The binder covers a mixed surface of helices, strands and loops on its target, an HTH hxlR-type domain-containing protein from Lactobacillaceae. The helices present phenylalanine rings among basic and polar side chains, while the strands offer aliphatic residues flanked by charges of both signs.

Target sequence: MTDVVRKDVLTKLANGDYNCEKEFTLSMFSGKYKLVILWELGHVSSMHFNELFRVIDGVTKKVLSNQLHELVSDKLVERESYEENNRELVIYRIAPIGKTLLPIIDSMYSWGRDRIQDYQIPSSFKLDVAKDLNHEAKS

The binder is an antibody Fv, which starts as: VH: QITLKESGPTLVKPTQTLTLTCTFSGFSLDTDLLEVSWIRQPPGKALEWLASIDSDDDKDNNPSLKSRLTVTKDTSKNQVVLTMTNMDPVDTATYYCARTGLGTDPRDGFHIWGQGTLVTVSS VL: DIQMTQSPSSLSTSVGDRVTITCRASQDISDYLAWYQQKPGKAPKLLIYAASSLQSGVASRFSGSGSGTDFTFTISSLQPEDVATYFCQQGYDDPLTFGQGTKLEIK

Co-folded model of the target and the binder:
């Protein structure tokens, strides 16, 4: 048996609990912070757990841990350990298949921004995605 | 070489406050991406997680004991300190300090442990 | 609190035998499960994290599998130095909780 997604996703697929493939796709990044985790990891080579914790405002360690583990279990993020100077280090990096979600995430952002702007909906966001998209250019 | 060692009283009376110190070497809790936890094991029973503190001074406590526990660190002395109030004979246990791996998710477990110190609470 | 139940509570077997220990969680914990070895008078040693990942420096005869509520720890060929108590630990939710342990002995 190949464990390429979480057990609860496999169970839903087996039971016919998704109406279509779009619902399966949404389940891959449904979660309060999965989109921002994939975006952050998609724009760097790798990050440690505490680095992710520091860049995602408002996340708790438990929520981050749960979201990150689900992404690893779904093979969208890779966890790698290695030794450096006689110390074991752990990094997380976006997996090749996880990178293929980035254009979809960008489209979700653009659609949402345009809809809010077109209807002049007052908005305030906890995470500034536009600022996050440009943070590497400023440093 | 990485080491952790628990120190403090081995005998306390009911209602007293227990203070335990975890002294460590081979790493720094202000520059390394690490978390130190206190875990106890009552005689013949399972291990019980008590509290944690990390490099950013972020703290967690076991909810069932939260009002009784304080965890602090003193990075200049390479120490983490646990204070547990209102001790009772059921709190008799071996108390361990333990550390996560470098850069790890703290939910992956505890990579390095001290040898433990037995604390007896007797009336 | 998430209860962790290990089976068996003790086990006596021969050098070279395959050893299997199970751990059941009272709710779905995904793969947030660690396995520890504790020898008498010593602190626990982490062997397996994330249900199936072998900790650095741990012998390849140790393995883990499972997800959700049912987890298995295996020693493929028991060695004399493996006499110890083995614990599972869930990392899914606070408080972190441990199994009661399985005492492993050699016949």
């Amino acid at each position: 048996m190949t464990d390429v997604v979480r057990k609860d996703v496999l169970t839903k697929l087996a039971n016919g609990d998704y109406n279509c493939e779009k619902e399966f796709t949404l389940s891959m990044f449904s979660g309060k912070y999965k989109l921002v985790i994939l975006w952050e990891l998609g724009h760097v080579s790798s990050m440690h757990f505490n680095e992710l914790f520091r860049v995602i405002d408002g996340v708790t360690k438990k929520v981050l841990s749960n979201q990150l583990h689900e992404l690893v279990s779904d093979k969208l993020v890779e966890r790698e350990s290695y030794e450096e100077n006689n110390r074991e280090l752990v990094i997380y990096r976006i997996a090749p298949i996880g990178k293929t979600l980035l254009p979809i995430i960008d489209s979700m952002y653009s659609w949402g921004r345009d809809r809010i702007q077109d209807y002049q909906i007052p908005s305030s966001f906890k995470l500034d995605v536009a600022k996050d998209l440009n943070h590497e250019a400023k440093s | 070489q990485i080491t952790l060692k628990e120190s403090g009283p081995t005998l306390v009376k009911p209602t007293q406050t227990l203070t335990l110190t975890c002294t460590f070497s081979g790493f720094s809790l202000d520059t390394d991406l690490l978390e130190v936890s206190w875990i106890r094991q009552p005689p013949g029973k399972a291990l019980e997680w008590l509290a944690s503190i990390d490099s950013d001074d972020d703290k967690d406590n076991n909810p069932s004991l939260k009002s009784r526990l304080t965890v602090t660190k003193d990075t200049s002395k390479n120490q983490v300190v646990l204070t547990m109030t209102n001790m009772d004979p059921v709190d008799t246990a071996t108390y361990y300090c333990a550390r996560t791996g470098l850069g790890t998710d703290p939910r992956d477990g505890f990579h390095i442990w001290g040898q433990g110190t037995l604390v007896t609470v007797s009336s | 609190d998430i209860q962790m139940t290990q089976s068996p509570s003790s086990l006596s077997t021969s050098v070279g035998d395959r050893v299997t220990i199970t751990c059941r969680a009272s709710q779905d914990i995904s793969d947030y499960l660690a396995w520890y070895q504790q020898k008498p008078g010593k602190a626990p040693k982490l062997l397996i994290y994330a249900a199936s990942s072998l900790q650095s420096g741990v012998a390849s005869r140790f393995s883990g599998s499972g997800s959700g509520t049912d987890f298995t720890f295996t020693i493929s060929s028991l060695q004399p130095e493996d006499v110890a108590t083995y614990f599972c630990q869930q990392g899914y939710d606070d408080p972190l909780t441990f199994g009661q342990g399985t005492k492993l002995e050699i016949k």

All effects on binding described here, like the structures, are predicted by computation and have not been measured. Residues are numbered sequentially along each chain, with the antibody's chains labelled VH and VL. Each candidate is built on, and compared with, the baseline, the best design so far.

## Candidate 1: VH 56

Changing VH Asp56 to Tyr is predicted to strengthen binding. In CDR-H2, the aspartate forms a salt bridge with target Arg54, whereas the tyrosine rests against target Phe53. Elsewhere, VL Asp31 meets target His69 and VH Asp32 loses its bridge to target Arg87. Aromatic packing appears to suit this spot better than a charge pair, and the tyrosine is kept.

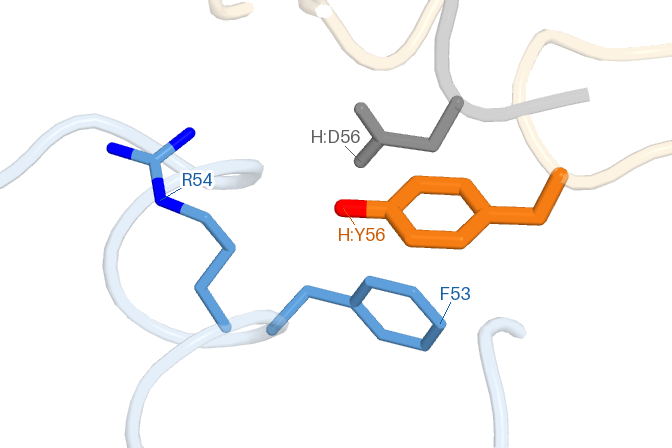
VH Asp56 to Tyr beside target Phe53 and Arg54, with the old side chain gray, the new one orange and target residues blue. These views use one predicted model apiece and draw its polar contacts as dashes; a bond that most other predictions lack is treated as absent in the text.

## Candidate 2: VH 33, 103 and 110

With VH Leu33 to Gly, Gly103 to Phe and Phe110 to Leu, the design scores far below the baseline. VH Leu33 normally nestles against target Phe49, Phe53 and Lys61, and VH Gly103 shares a backbone hydrogen bond with that Phe49. VH Phe110 has no consistent target partner. No reliable complex emerges; losing the leucine's packing is one plausible cause.

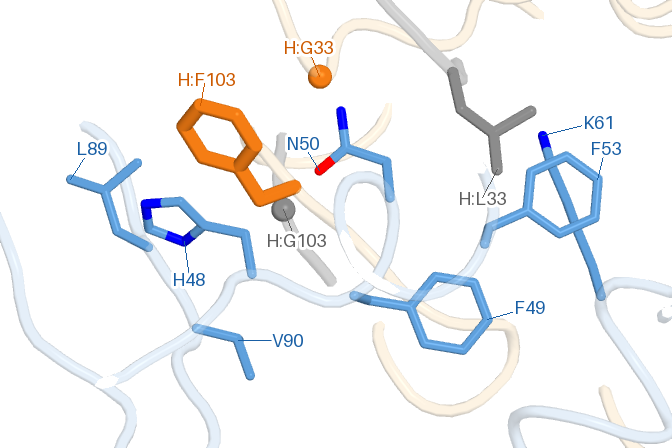
VH Gly103 to Phe and Leu33 to Gly, near target Phe49, Phe53 and Lys61.

## Candidate 3: VH 33, 103 and 104

VH Leu33 to Trp, Gly103 to Glu and Thr104 to Arg are together predicted to diminish binding greatly. They alter the same sites around target Phe49, plus the threonine lying against target Val90. All three side chains grow, which suggests crowding, although the binding position is too uncertain to show it.

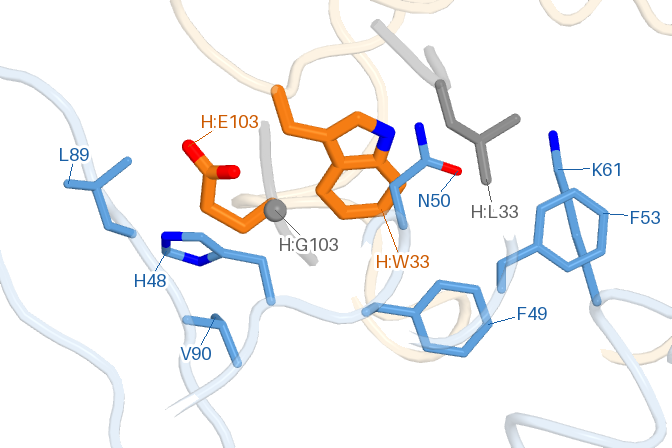
VH Gly103 to Glu and Leu33 to Trp, near target His48, Phe49 and Phe53.

## Candidate 4: VL 49

After VL Tyr49 to Thr, computed binding goes down sharply. This framework tyrosine leans on target Arg79, and without it the antibody cannot be placed reliably. Threonine is probably too short to supply the ring's broad contact surface.

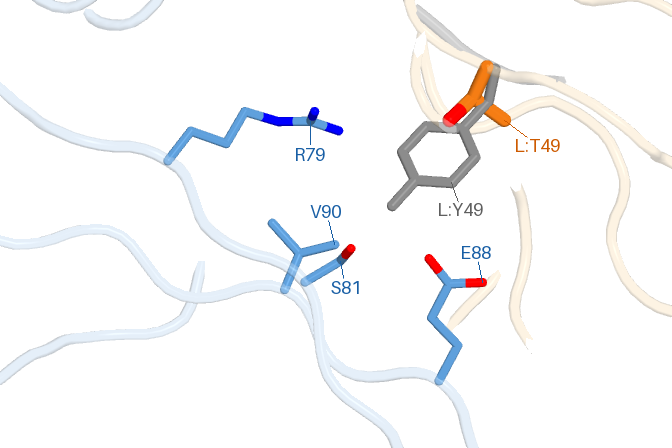
VL Tyr49 to Thr, overlaid on the baseline pose, with target Arg79, Ser81, Glu88 and Val90.

## Candidate 5: VL 55

The candidate carrying VL Gln55 to Tyr is predicted to bind far worse. The glutamine, in CDR-L2, hydrogen-bonds to target Glu88. The new complex is poorly defined, but a large, rigid ring may not fit here.

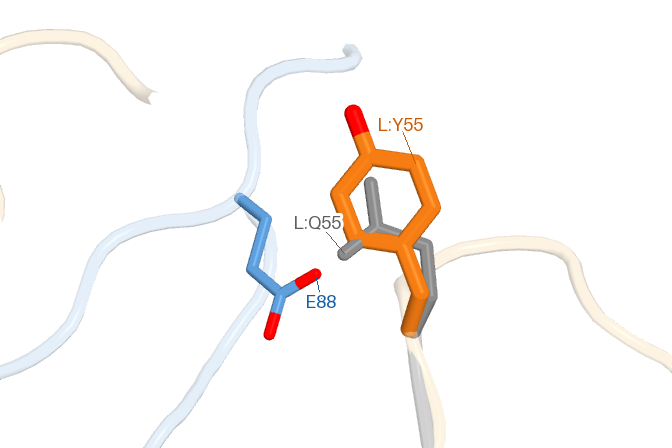
VL Gln55 to Tyr, overlaid on the baseline pose, with target Glu88.

## Candidate 6: VH 102 and VL 55

Pairing VH Leu102 to Asp with VL Gln55 to Ala is predicted to boost binding. In CDR-H3, the aspartate retains the leucine's contact with target Leu89, while forming a salt bridge with target Arg87 and a backbone hydrogen bond with target Val90. The alanine gives up the bond to target Glu88. Meanwhile VH Asp108 shifts from target Arg79 to His69, and VL Ser53 bonds to that arginine.

The new charge pair is an attractive explanation, though the replacements are not tested apart. Both enter the baseline.

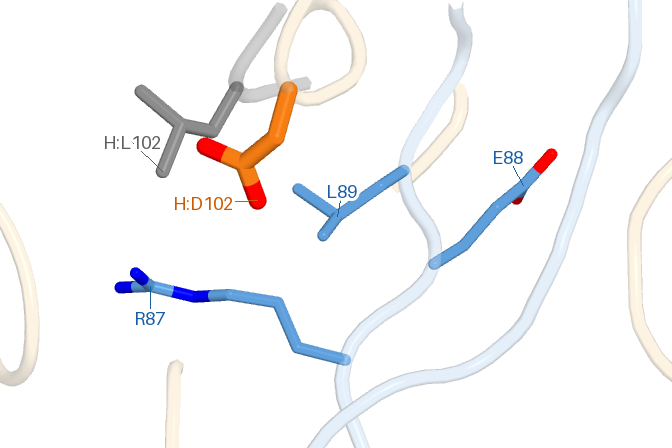
VH Leu102 to Asp, with target Arg87, Glu88 and Leu89.

## Candidate 7: VH 58 and 107, VL 31

Combining VH Asp58 to Tyr, VH Arg107 to Gln and VL Asp31 to Asn is predicted to weaken binding severely. In the baseline, VH Asp58 pairs with target Lys61, VH Arg107 bonds to target Asn66 and the Lys62 backbone, and VL Asp31 bonds to target His69. Each replacement removes a charge, but with no dependable structure the cause remains open.

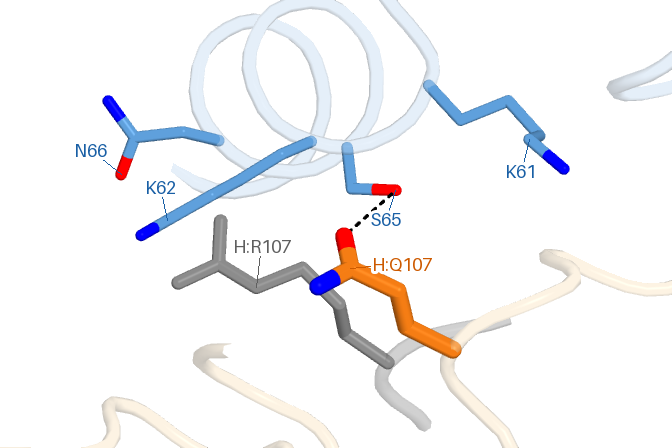
VH Arg107 to Gln, with target Lys61, Lys62, Ser65 and Asn66.

## Candidate 8: VH 104 and 111, VL 56

VH Thr104 to Tyr, VH His111 to Lys and VL Ser56 to Tyr give a candidate that scores far below the baseline. The original residues all meet a target strand, the threonine at Val90 and the others through hydrogen bonds to Glu88. The added rings may obstruct this approach, though the resulting arrangement is unresolved.

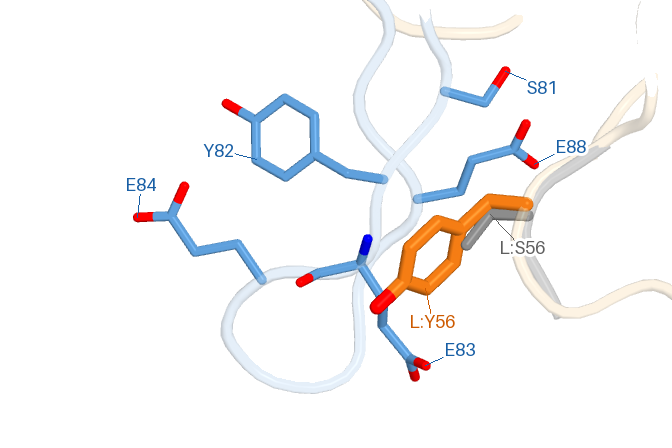
VL Ser56 to Tyr, overlaid on the baseline pose, near target Ser81, Glu83 and Glu88.

## Candidate 9: VL 54

VL Leu54 to Ser leaves computed binding about the same. The leucine only grazes target Ser81, and the serine bonds to it through the binder's backbone, so the side chain probably matters little. The baseline keeps leucine.

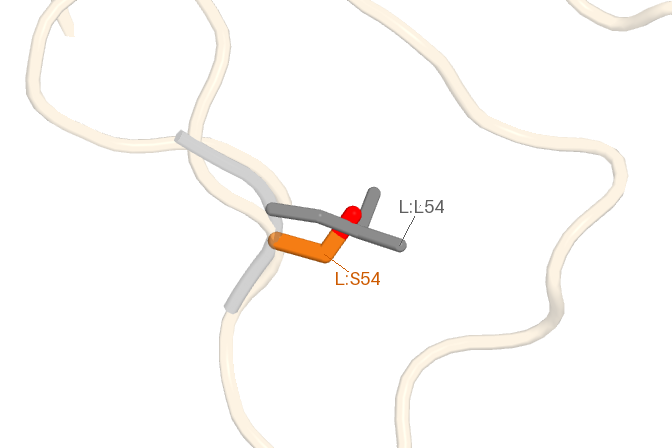
VL Leu54 to Ser, with no target residue near enough to draw.

## Candidate 10: VH 35

With VH Glu35 to Tyr, computed binding goes down steeply. The CDR-H1 glutamate hardly reaches target Lys61 in the baseline, whereas the tyrosine both presses against it and hydrogen-bonds to it. These contacts do not explain the loss. Negative charge near the lysine may be worth more than direct contact.

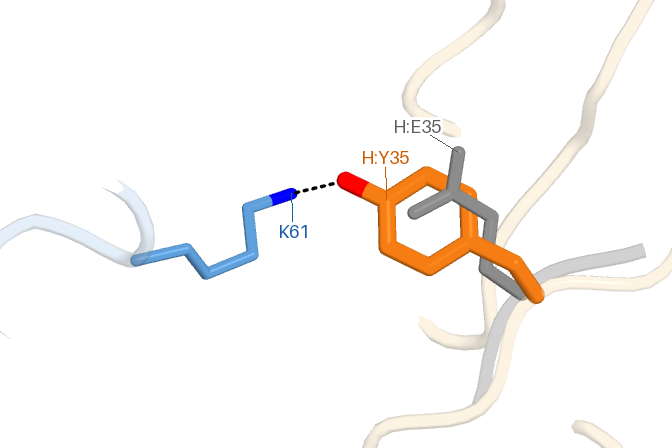
VH Glu35 to Tyr, with target Lys61.

## Candidate 11: VH 56 and 102

The reversions VH Tyr56 to Asp and Asp102 to Leu are predicted to weaken binding greatly. They remove the ring against target Phe53 and the charge paired with target Arg87, leaving no well-defined complex. Only VL Ala55 now differs from the start, so it seems unable to sustain the earlier gains alone.

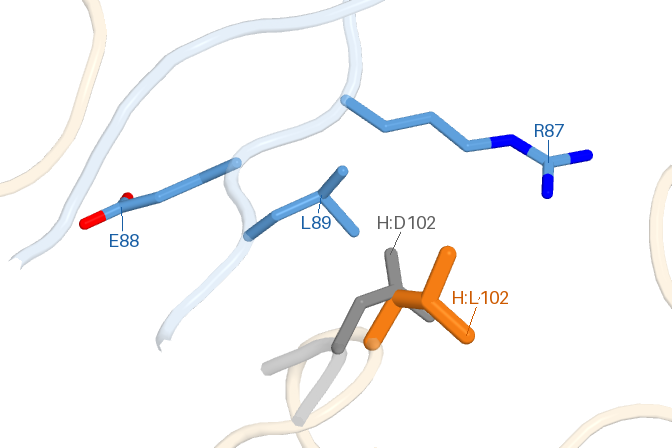
VH Asp102 to Leu, with target Arg87, Glu88 and Leu89.

## Candidate 12: VH 102 and 108, VL 50

A design with VH Asp102 to Val, VH Asp108 to Tyr and VL Ala50 to Glu is predicted to bind much worse. The baseline's aspartates engage target Arg87 and His69 respectively, while the alanine just brushes target His69 and Arg79. Losing those polar contacts may be responsible, but there is no trustworthy pose to check.

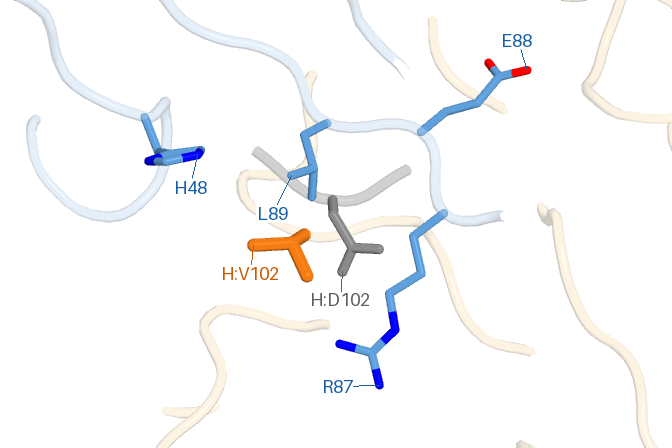
VH Asp102 to Val, with target His48, Arg87, Glu88 and Leu89.

## Candidate 13: VL 55

VL Ala55 to Leu scores about level with the baseline. Leucine makes fuller contact with target Glu88, and VL Ser56 gains a hydrogen bond to that glutamate as VH His111 loses its own. The changes seem to cancel, and alanine stays.

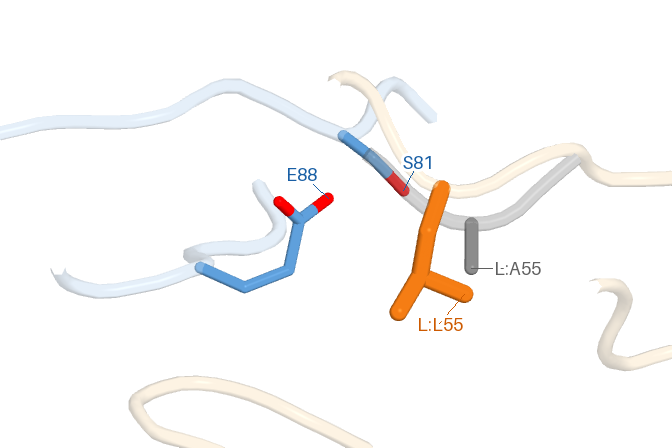
VL Ala55 to Leu, with target Ser81 and Glu88.

## Candidate 14: VH 32, VL 53 and 55

Together, VH Asp32 to Tyr, VL Ser53 to Glu and VL Ala55 to Asp are predicted to diminish binding greatly. The tyrosine exchanges a salt bridge to target Arg54 for packing and a hydrogen bond at target Asn50. VL Glu53 loses the serine's bond to target Arg79, despite its complementary charge. VL Asp55 lies close to target Glu88, where repulsion probably contributes.

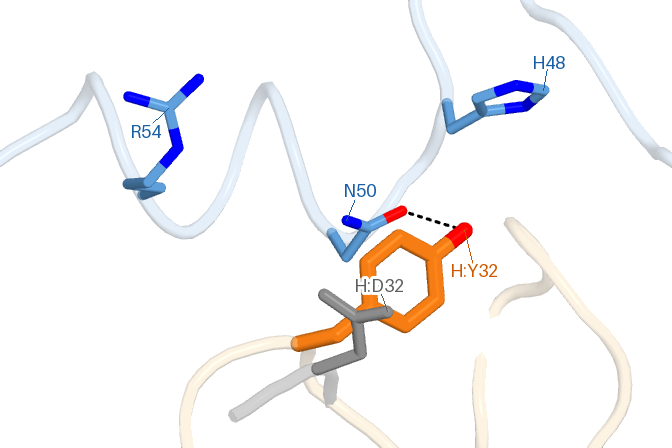
VH Asp32 to Tyr, with target His48, Asn50 and Arg54.

## Candidate 15: VL 32

After VL Tyr32 to Leu, computed binding goes up. The CDR-L1 tyrosine hydrogen-bonds to target Ser65 and Asn66 and touches His69; leucine simply lies against the latter two. In CDR-H3, VH Gly103 gains a backbone bond to target Val90, and VH Pro106 and Arg107 settle against target Lys61 and Ser65 respectively.

Some contacts disappear, including the bridge from VH Asp32 to target Arg54. The smaller side chain may nevertheless let the loops seat better, and it is carried forward.

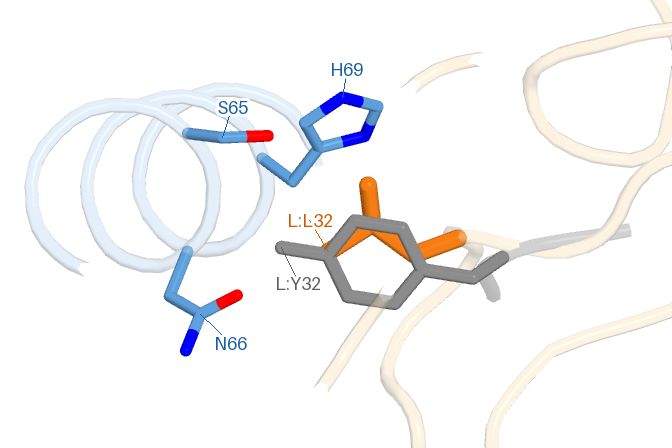
VL Tyr32 to Leu, with target Ser65, Asn66 and His69.

## Candidate 16: VH 103, VL 31 and 55

With VH Gly103 to Gln, VL Asp31 to Ser and VL Ala55 to Gly, the design scores above the baseline. The glutamine preserves the backbone bond to target Val90, hydrogen-bonds to target His48 and fits against both that histidine and target Leu89. The serine still bonds to target His69 but forfeits a salt bridge to target Arg79. Glycine, like alanine, scarcely meets target Glu88, which VH His111 now engages.

The glutamine's added reach may help, but its share cannot be separated. All three replacements are kept.

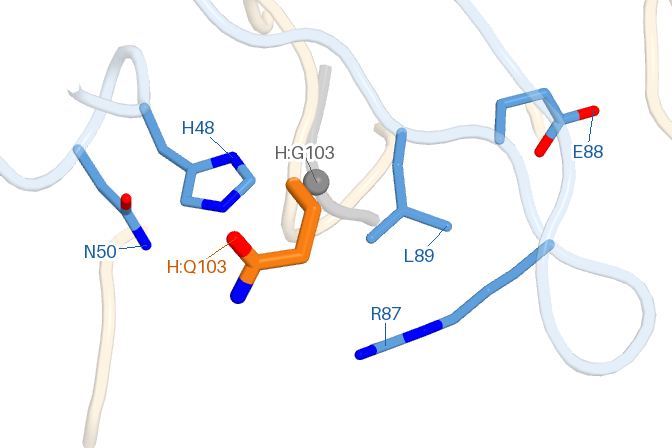
VH Gly103 to Gln, near target His48, Asn50 and Leu89.

## The resulting design

Candidate 16 is the best overall and is predicted to bind far better than the start. It carries VH Tyr56, Asp102 and Gln103, with VL Ser31, Leu32 and Gly55.

Final sequence: VH: QITLKESGPTLVKPTQTLTLTCTFSGFSLDTDLLEVSWIRQPPGKALEWLASIDSYDDKDNNPSLKSRLTVTKDTSKNQVVLTMTNMDPVDTATYYCARTGDQTDPRDGFHIWGQGTLVTVSS VL: DIQMTQSPSSLSTSVGDRVTITCRASQDISSLLAWYQQKPGKAPKLLIYAASSLGSGVASRFSGSGSGTDFTFTISSLQPEDVATYFCQQGYDDPLTFGQGTKLEIK

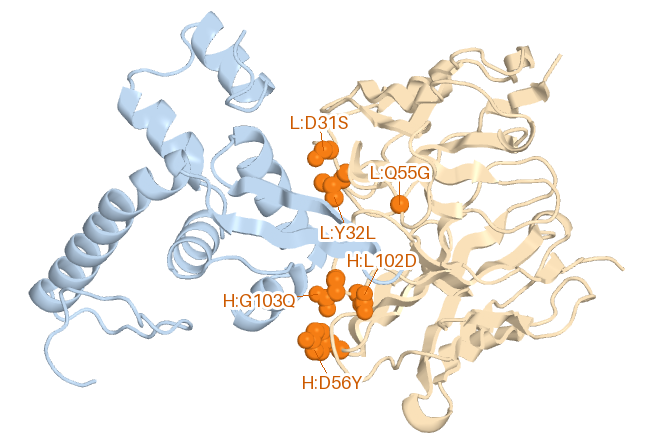
The final complex, with the target pale blue, the binder pale orange and side chains that differ from the start as orange spheres.

## What the target favors

On the target's helices, the predictions favor hydrophobic packing beside complementary charge. VH Leu33, Tyr56 and Pro106 cover the patch formed by target Phe49 and Phe53, while acidic VH Glu35 and Asp54 pair with target Lys61. Near target His69, leucine is preferred to tyrosine at VL 32, with VH Asp105 and Asp108 supplying hydrogen bonds.

Along the strands, the favored design has an acid at VH 102 for target Arg87, glutamine at VH 103 for target His48 and Leu89, and threonine at VH 104 against target Val90, although these were only varied in combination. VL Tyr49 adds a broad ring, and VL Ser53 and Ser56 provide small polar partners.

The predictions argue against shortening VL Tyr49 to threonine, putting tyrosine at VH 35 or VL 55, and, less certainly, placing an acid beside target Glu88 or drastically resizing VH Leu33. An added hydrogen bond is not in itself a predicted gain; its value appears to depend on the charge and fit around it.